# Fitting a minibinder to an Acinetobacter CdiI protein

A surface that mixes aromatic rings, exposed backbone and closely spaced acids and bases poses an awkward chemical problem: a partner must cover the greasy parts while compensating the polar groups it strips of water. This site, on a CdiI immunity protein domain-containing protein from Acinetobacter, was such a surface. All structures and outcomes here were computed, and none was measured.

Target sequence: MTNILQMIIHFFKRLFGSRQSTVSNEELPEINLAFADLANMLTHEKNNPVPNLEFFHSLNMDYSLGSIQHIDEYLLSIREDDLETESKIIPIVLRTAAYVGESIRKNDQSKKWYWIDFETAKQQKPDFLNGIDHSLEYAAILTDGNMMSFPLNKVLKFLKNGEEDSLYSFAYFILNYDESKVENQV

Starting binder: MRRRRRRFPERIVREFDRILDNVIFINTGNAVDFFFAALIKYFKDQGIPIDDEALAVFARLLEKFRRRQ

Here is the predicted structure of the unmutated complex.
């Protein structure tokens, strides 16, 4: 489990070359570019698609908050046990979580959301993360510098538990948790 | 009786309870206020009245959230 994130970045670099993805650690590290590409792959990757890619054909997957309801519907549809879903669990989890996280990044103009790896998150919140294994669930964290969220773990929980682990309500909370400052207009 | 007909507040409670397992605030100064504001906005957007039952639910979720942070 040493470096699931490096595997993702390496896979991305191998497919797209290493040129454009790199402007370092200043604001958009490689993980952000990798997750943007993973999100796009959810609906556009035809050579190694997620199961039932056709599910998305008639849907407007435009990174809106509303489109995340389609993520819930998709995950529910493939949550039915079968061997194909199990064999594709990694691309399912990565691409759907990336889509949710990128939807948050594209919809929140008031704050910058960005991906960080497990070790970076652990340095910022060691009390919580020291007791957690470095695994797929925690390989990448979406943060605005104030809140950390775990979209990969959330998708895995949806697959295990169902609709009570809704990605829509998760994204809704993340986009709206800081609204009290906006509402203090007086 | 009323719970059978509605069931909606119970589902929302569980959904938000499960969100708490997947978010953490780095700085906890205003975390409770942020979470409370998000709950209020969600209920308003869904057209759910914020009555005494909703406030009791909010208090329970806020306490769990506070302990986790």
């Amino acid at each position: 489990m040493t470096n699931i994130l490096q595997m993702i970045i390496h896979f991305f670099k191998r497919l797209f070359g290493s040129r454009q993805s790199t402007v370092s650690n200043e604001e958009l590290p490689e993980i952000n570019l990798a997750f943007a590409d993973l999100a796009n792959m959810l609906t556009h990757e035809k050579n190694n698609p997620v199961p039932n890619l056709e599910f998305f054909h008639s849907l407007n997957m435009d990174y809106s908050l509303g489109s995340i309801q389609h993520i819930d519907e998709y995950l529910l549809s493939i949550r039915e046990d079968d061997l194909e879903t199990e064999s594709k669990i990694i691309p399912i989890v990565l691409r759907t979580a990336a889509y949710v996280g990128e939807s948050i990044r594209k919809n929140d103009q008031s704050k910058k959301w960005y991906w960080i790896d497990f070790e970076t998150a652990k340095q910022q919140k060691p009390d919580f993360l020291n007791g957690i294994d470095h695994s797929l669930e925690y390989a990448a964290i979406l943060t605005d510098g104030n809140m950390m969220s775990f979209p990969l773990n959330k998708v895995l929980k949806f697959l295990k538990n169902g609709e009570e682990d809704s990605l829509y309500s998760f994204a809704y909370f993340i986009l709206n948790y800081d609204e009290s400052k906006v509402e203090n207009q007086v | 009786m009323r719970r059978r007909r509605r069931r909606f507040p119970e589902r929302i409670v569980r959904e938000f309870d499960r969100i708490l397992d997947n978010v953490i605030f780095i700085n906890t100064g205003n975390a409770v206020d942020f979470f409370f504001a998000a709950l209020i906005k969600y209920f308003k957007d869904q057209g759910i009245p914020i009555d005494d039952e909703a406030l009791a639910v909010f208090a329970r979720l806020l306490e769990k959230f506070r302990r986790r942070q």

The binder had three helices and a short strand. Below, residues numbered up to 69 belong to the binder, and those above 120 to the target. Each trial modified the running best and was compared with it.

## Trial 1: K41A

Lys41, in the binder's second helix, formed a salt bridge with target Glu179 and lay against Asn176. Trimming it to alanine left predicted binding about the same, and the change was dropped. Ala41 kept the backbone hydrogen bond to Tyr172 and rested on that residue, so the salt bridge had probably contributed little.

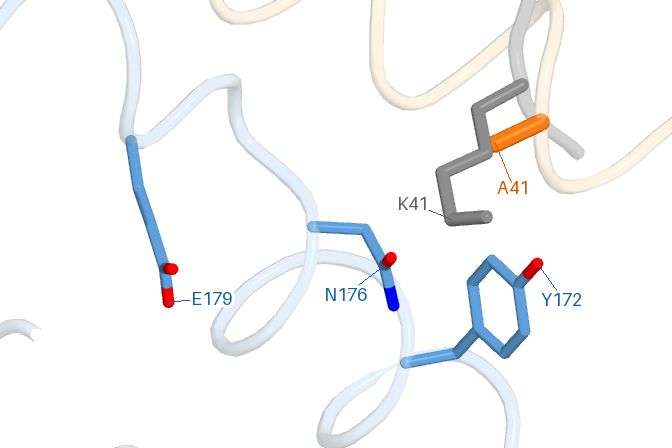
K41A beside target Tyr172, Asn176 and Glu179, with the old side chain gray, the new one orange and target residues blue. Each close-up shows one of several predicted models, with close polar atoms joined by dashes; only those that persist from model to model count as bonds in the text.

## Trial 2: F25V/D33E

Phe25, on the strand, lay against target Asn146, Met147 and Tyr177, while Asp33 in the second helix had no lasting contact. The pair was predicted to improve binding and became the running best. Val25 only grazed the target and Glu33 stayed clear, so the contacts did not explain the gain.

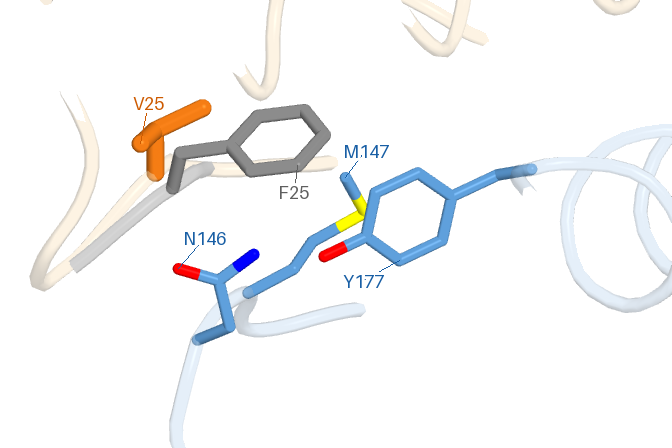
F25V near target Asn146, Met147 and Tyr177.

## Trial 3: I24K/Y42L

Ile24, on the strand, touched target Lys125, Phe128 and Phe150; Tyr42, in the second helix, leaned on Tyr172 and Phe173. This variant ranked lower and was discarded. Lys24 retained both phenylalanine contacts and the backbone pairing with Met148, whereas Leu42 lost hold of the target. That made position 42 the likelier cause, though neither change was isolated here.

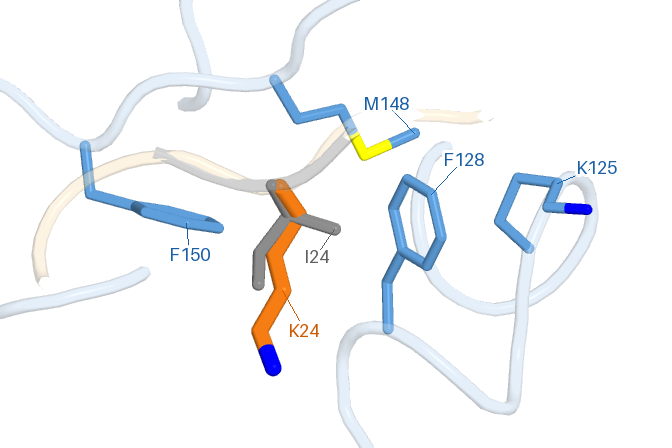
I24K among target Lys125, Phe128, Met148 and Phe150.

## Trial 4: N22D/A38V

Asn22, ending the first helix, hydrogen-bonded to target Phe150 and Asn153 and lay beside Lys154. Ala38, in the second helix, touched Phe173 and Asn176. Together the changes were predicted to stabilize the complex, and both were carried forward.

Asp22 formed salt bridges with Lys154 and Lys157, despite the like charge of nearby Asp165. Val38 reached further across the aromatic face, adding Tyr172 and Tyr177. Charge pairing, fuller packing or both could have been responsible.

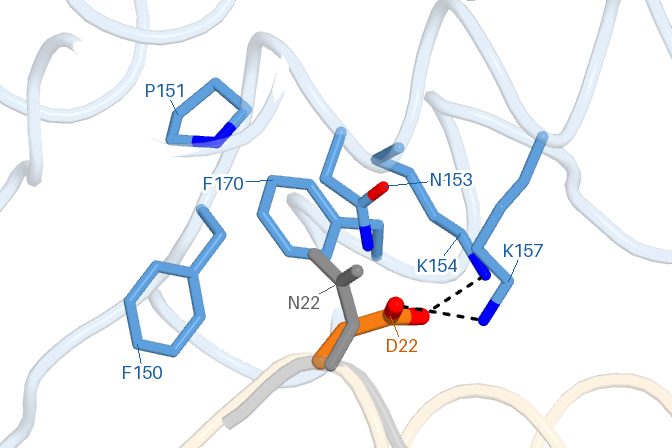
N22D with target Phe150, Asn153, Lys154, Lys157 and Phe170.

## Trial 5: I24K

Ile24 still touched target Lys125, Phe128 and Phe150. Lysine, now introduced alone, was predicted to boost binding and was kept. Its methylene chain could cover the two rings much as isoleucine had, and the neighbors gained contacts: Val23 with Ile174, Val25 with Met147, and Ile26 with Lys125. The strand seemed better seated. This strengthened the suspicion against Y42L in trial 3, although the background had since changed.

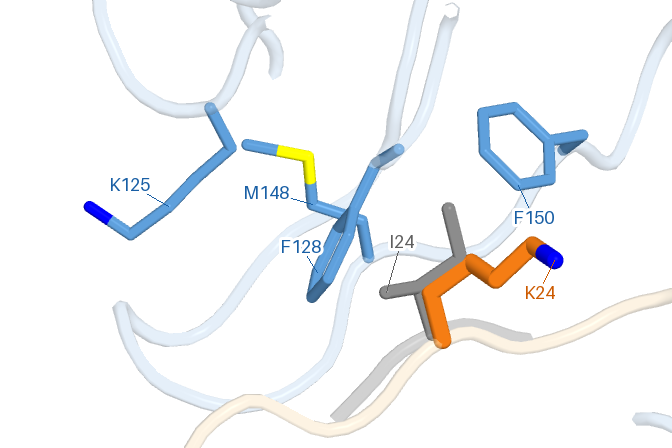
I24K with target Lys125, Phe128, Met148 and Phe150.

## Trial 6: E15Q

Glu15, in the first helix, hydrogen-bonded to target Ser169 and sat against Glu164. Glutamine made no appreciable difference to predicted binding and was not retained. It bonded to the backbone of Glu163, but binder Arg11 lost its salt bridge to that residue, so gains and losses may have canceled.

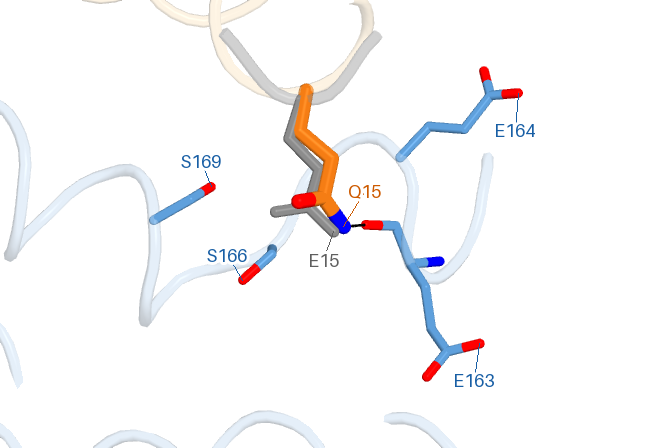
E15Q near target Glu163, Glu164, Ser166 and Ser169.

## Trial 7: I19L/K41H

Ile19, in the first helix, nestled against target Ser169, Phe170 and Phe173, and Lys41 touched Tyr172 and Asn176. The variant ranked about level with the running best, which stood. Leu19 gave up Phe170, while His41 exchanged Asn176 for another hydrogen bond to Tyr172. As in trial 1, position 41 appeared permissive.

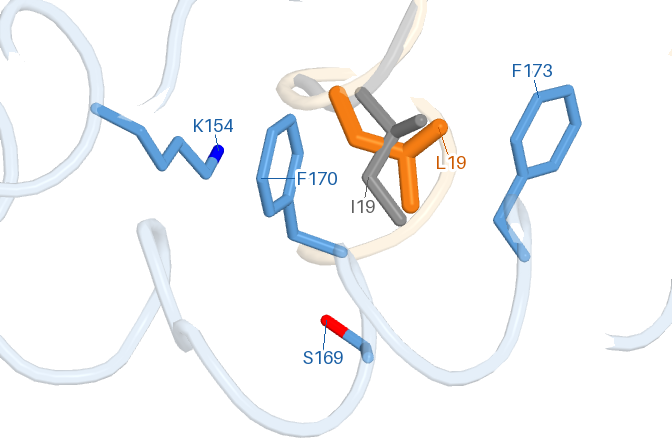
I19L beside target Ser169, Phe170 and Phe173.

## Trial 8: V38L/F65L

Val38 contacted target Tyr172, Phe173, Asn176 and Tyr177, and Phe65 reached Phe173 and Tyr177 from the third helix. The two leucines were predicted to destabilize the complex severely and were rejected. No reliable binding arrangement emerged. Leu38 may have crowded the aromatic face, or losing the Phe65 ring may have loosened the interface or the binder's core.

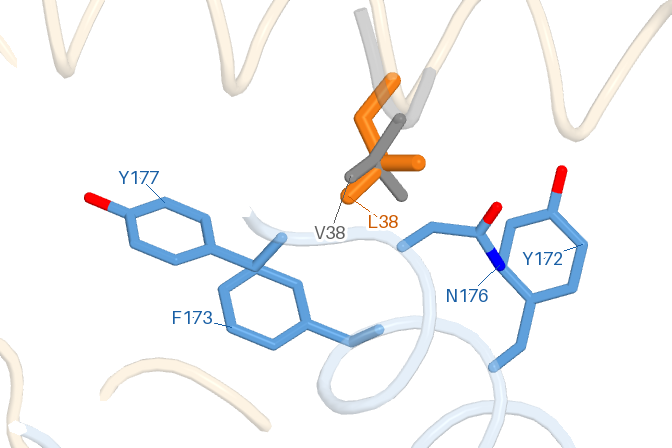
V38L against target Tyr172, Phe173, Asn176 and Tyr177.

## Trial 9: F34A

Phe34, early in the second helix, rested on target Tyr177 and Asp178. The alanine variant ranked higher and took over as the running best. Ala34 touched Tyr177 and Glu179, and the backbones of binder Asn30 and Ala31 now hydrogen-bonded to Glu179. Removing the ring probably let that acid approach the start of the helix, where free amide groups suit a carboxylate.

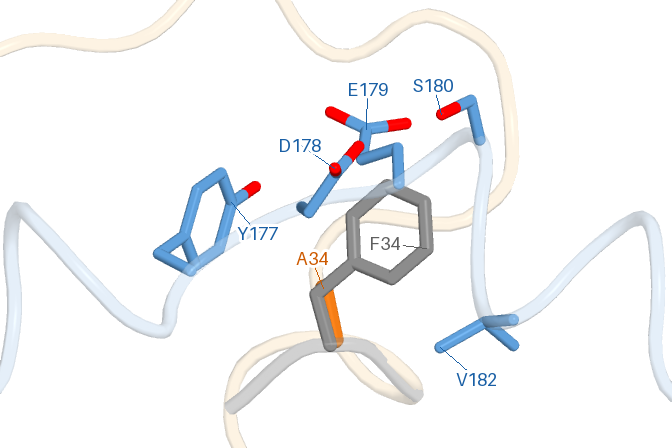
F34A near target Tyr177, Asp178, Glu179 and Val182.

## Trial 10: K24M/A34L

Lys24 lay across target Phe128 and Phe150, and Ala34 adjoined Tyr177 and Glu179. This combination was predicted to diminish binding sharply and was set aside. Met24 lost Phe150. Leu34 added contacts with Asp178 and Val182, but binder Asn30 parted from Glu179. Renewed bulk at 34 may have been costly, although its effect could not be separated from that of Met24.

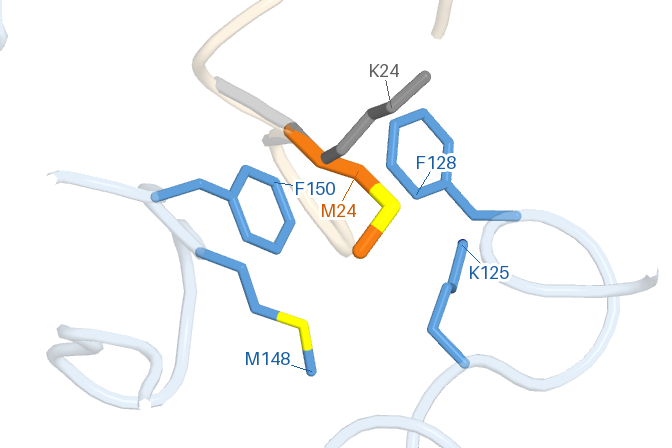
K24M with target Lys125, Phe128, Met148 and Phe150.

## Trial 11: R14F/D22S/Y42H/D45V

In the first helix, Arg14 paired with target Glu164, and Asp22 with Lys154 and Lys157. In the second, Tyr42 and Asp45 both engaged Tyr172. The variant ranked far lower and went no further. Phe14 and Ser22 could not form those salt bridges, though Ser22 bonded to Asn153. His42 and Val45 made no hydrogen bonds to Tyr172. Several polar losses may have added up.

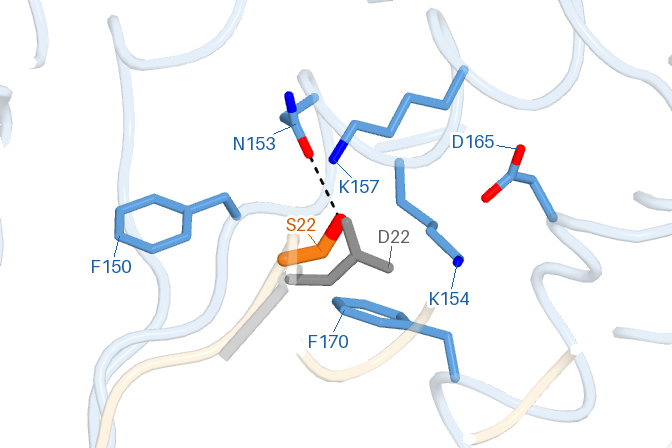
D22S among target Phe150, Asn153, Lys154, Lys157 and Asp165.

## Trial 12: F16L

Phe16, in the first helix, leaned on target Phe173. Leucine was predicted to impair binding greatly, so phenylalanine stayed. Leu16 made no lasting target contact, and hydrogen bonds to Ser169 and Glu179 disappeared elsewhere. The ring probably both covered Phe173 and helped hold the binder's helices in place.

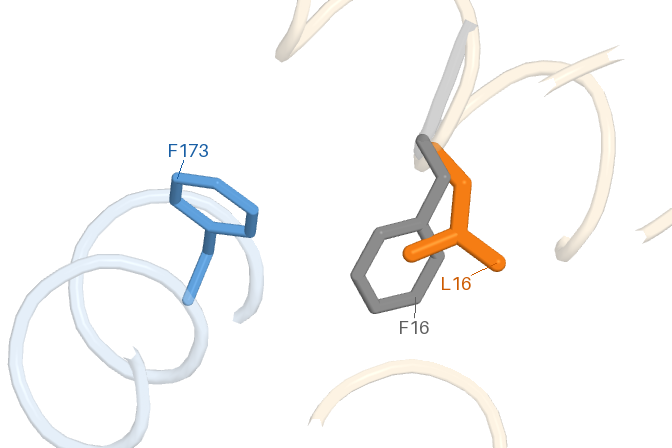
F16L beside target Phe173.

## Trial 13: R18S

Arg18, in the first helix, formed salt bridges with target Glu164 and Asp165. With serine, predicted binding was essentially unchanged, and the running best remained. Ser18 hydrogen-bonded to Lys154, Lys157 and Asp165. A hydroxyl can both donate and accept, which may have compensated for the lost charge in this mixed patch.

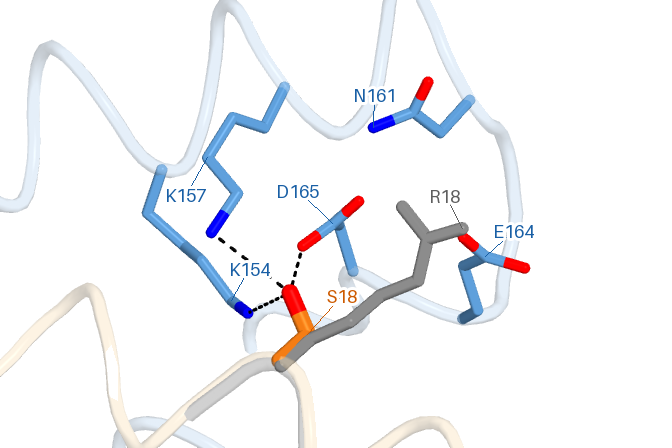
R18S near target Lys154, Lys157, Glu164 and Asp165.

## Trial 14: V23S

Val23, on the strand, fitted among target Met147, Ser149, Phe173 and Ile174. Serine was predicted to destabilize the complex markedly and was not adopted. It merely brushed the surrounding residues, probably leaving a largely nonpolar hollow underfilled and a hydroxyl poorly satisfied.

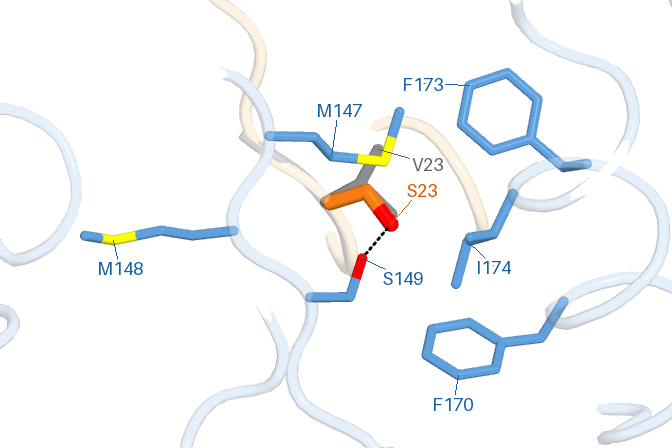
V23S among target Met147, Ser149, Phe170, Phe173 and Ile174.

## Trial 15: R14Q/E33D/Y42R/D45F

Arg14 paired with target Glu164, Glu33 touched Val182, and Tyr42 and Asp45 engaged Tyr172. The four changes left the ranking about where it was, and none was kept. Gln14 stayed against Glu164 without a salt bridge, Asp33 lost contact, and Phe45 skimmed Tyr168 and Tyr172. Arg42 lay on Tyr172 and bonded to Ser169, perhaps offsetting those losses. Unlike leucine earlier, it still reached the target.

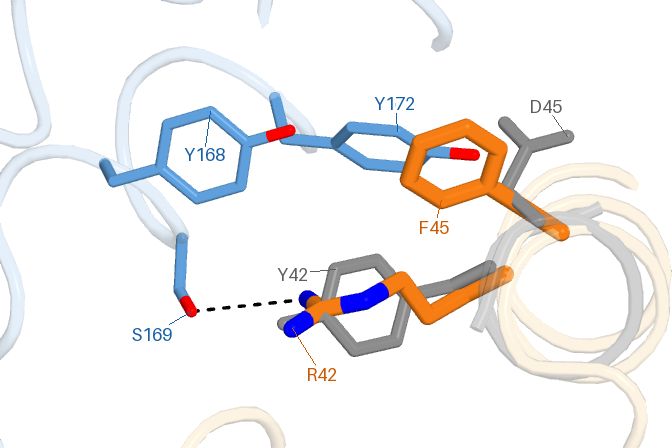
Y42R and D45F near target Tyr168, Ser169 and Tyr172.

## Trial 16: V23P/K41R

Val23 occupied the hollow by target Met147 and Phe173, while Lys41 touched Tyr172 and Asn176. The pair ranked far lower and was abandoned, with no dependable model of the complex. Since position 41 had tolerated other residues, proline was the stronger suspect: it lacks an amide hydrogen and could have distorted the strand.

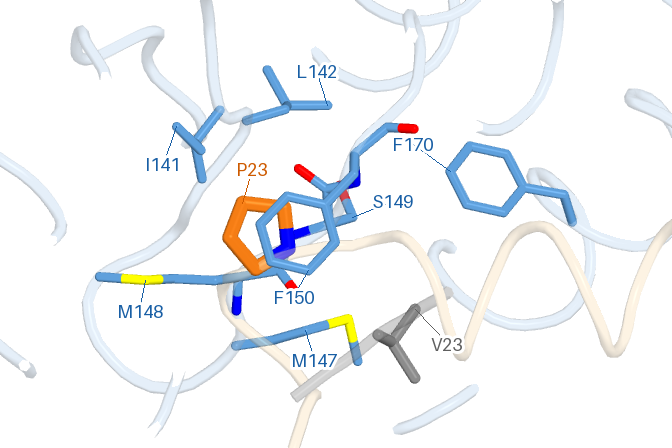
V23P, laid onto the earlier design's pose, near target Met147, Met148, Ser149 and Phe150.

## Trial 17: D45L

Asp45 hydrogen-bonded to target Tyr172. Leucine was predicted to diminish binding substantially, and aspartate was retained. Leu45 rested on Tyr172, while backbone bonds from binder Tyr42 to Tyr172, and from Asn30 and Ala31 to Glu179, vanished. The second helix may have shifted. Losing the aspartate's bond was not a full explanation, since trials 1 and 15 had also lost it with little effect.

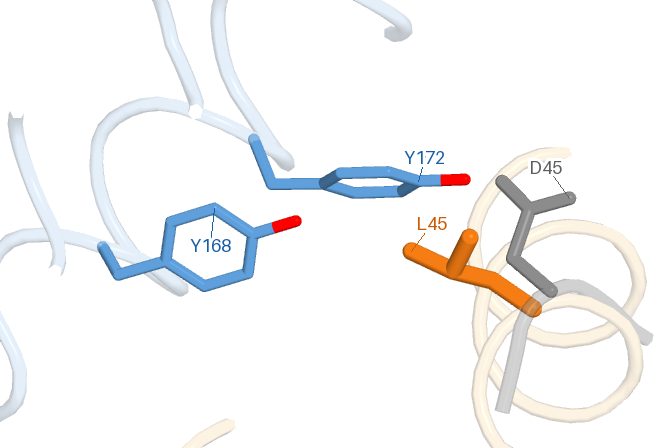
D45L beside target Tyr168 and Tyr172.

## Trial 18: R11L/E15Q/R18S/I26E

Arg11 paired with target Glu163, Glu15 bonded to Ser169, and Arg18 bridged Glu164 and Asp165. Ile26, in the loop after the strand, touched Lys125, Phe128 and Asn146. The set was predicted to improve binding and became the running best.

Leu11 lay against Glu163 and Glu164, Gln15 bonded to the Glu163 backbone, and Ser18 again bonded to Lys154, Lys157 and Asp165. Glu26 formed a salt bridge with Lys125 while still touching Phe128. E15Q and R18S had each been neutral alone, which pointed to Glu26, Leu11 or a combined effect. The gain came despite losing the Asn30 and Ala31 bonds to Glu179, so those were apparently dispensable.

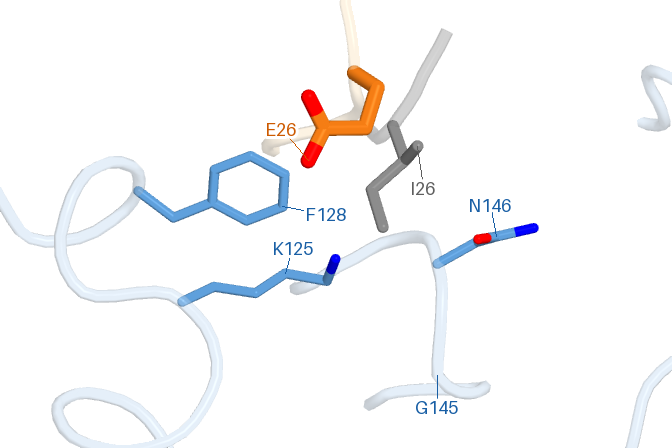
I26E with target Lys125, Phe128, Gly145 and Asn146.

## The resulting design

The design from trial 18 was the overall best, ranking far higher than the start, with a confidently predicted interface. It carried R11L/E15Q/R18S/N22D/I24K/F25V/I26E/D33E/F34A/A38V.

Final binder: MRRRRRRFPELIVRQFDSILDDVKVENTGNAVEAFFAVLIKYFKDQGIPIDDEALAVFARLLEKFRRRQ

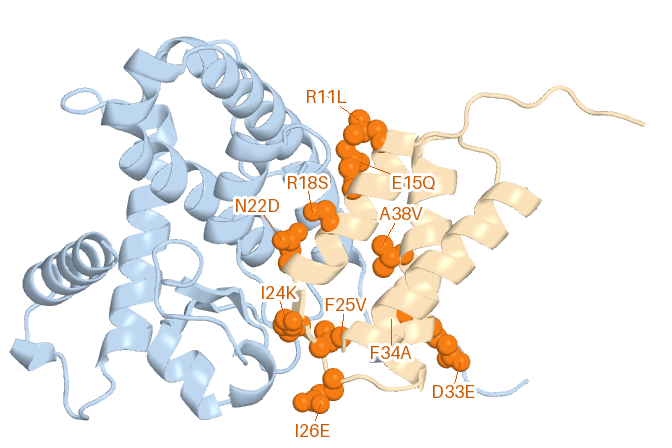
The final complex, with the target pale blue, the binder pale orange and side chains that differ from the start as orange spheres.

## What the target wants

The predictions favored a closely fitted nonpolar center around target Phe173: an aromatic ring at binder position 16, valine at 23, and branched aliphatic side chains at 19 and 38, with Phe35 and Phe65 alongside. They favored a strand paired with the Met148 backbone, with lysine at 24 across Phe128 and Phe150, and a small residue at 34 beside Tyr177 and Glu179.

At the edges, the preferred designs placed acids at 22 and 26 against target lysines, although neither was tested alone. Tyr42 and Asp45 were the safest partners for Tyr172. Positions 15, 18 and 41 tolerated alternatives, and several starting salt bridges appeared expendable.

The predictions argued most clearly against leucine at 16 or 45 and serine at 23. Proline at 23 and leucine at 34, 38, 42 or 65 also looked risky, but were seen only in combinations.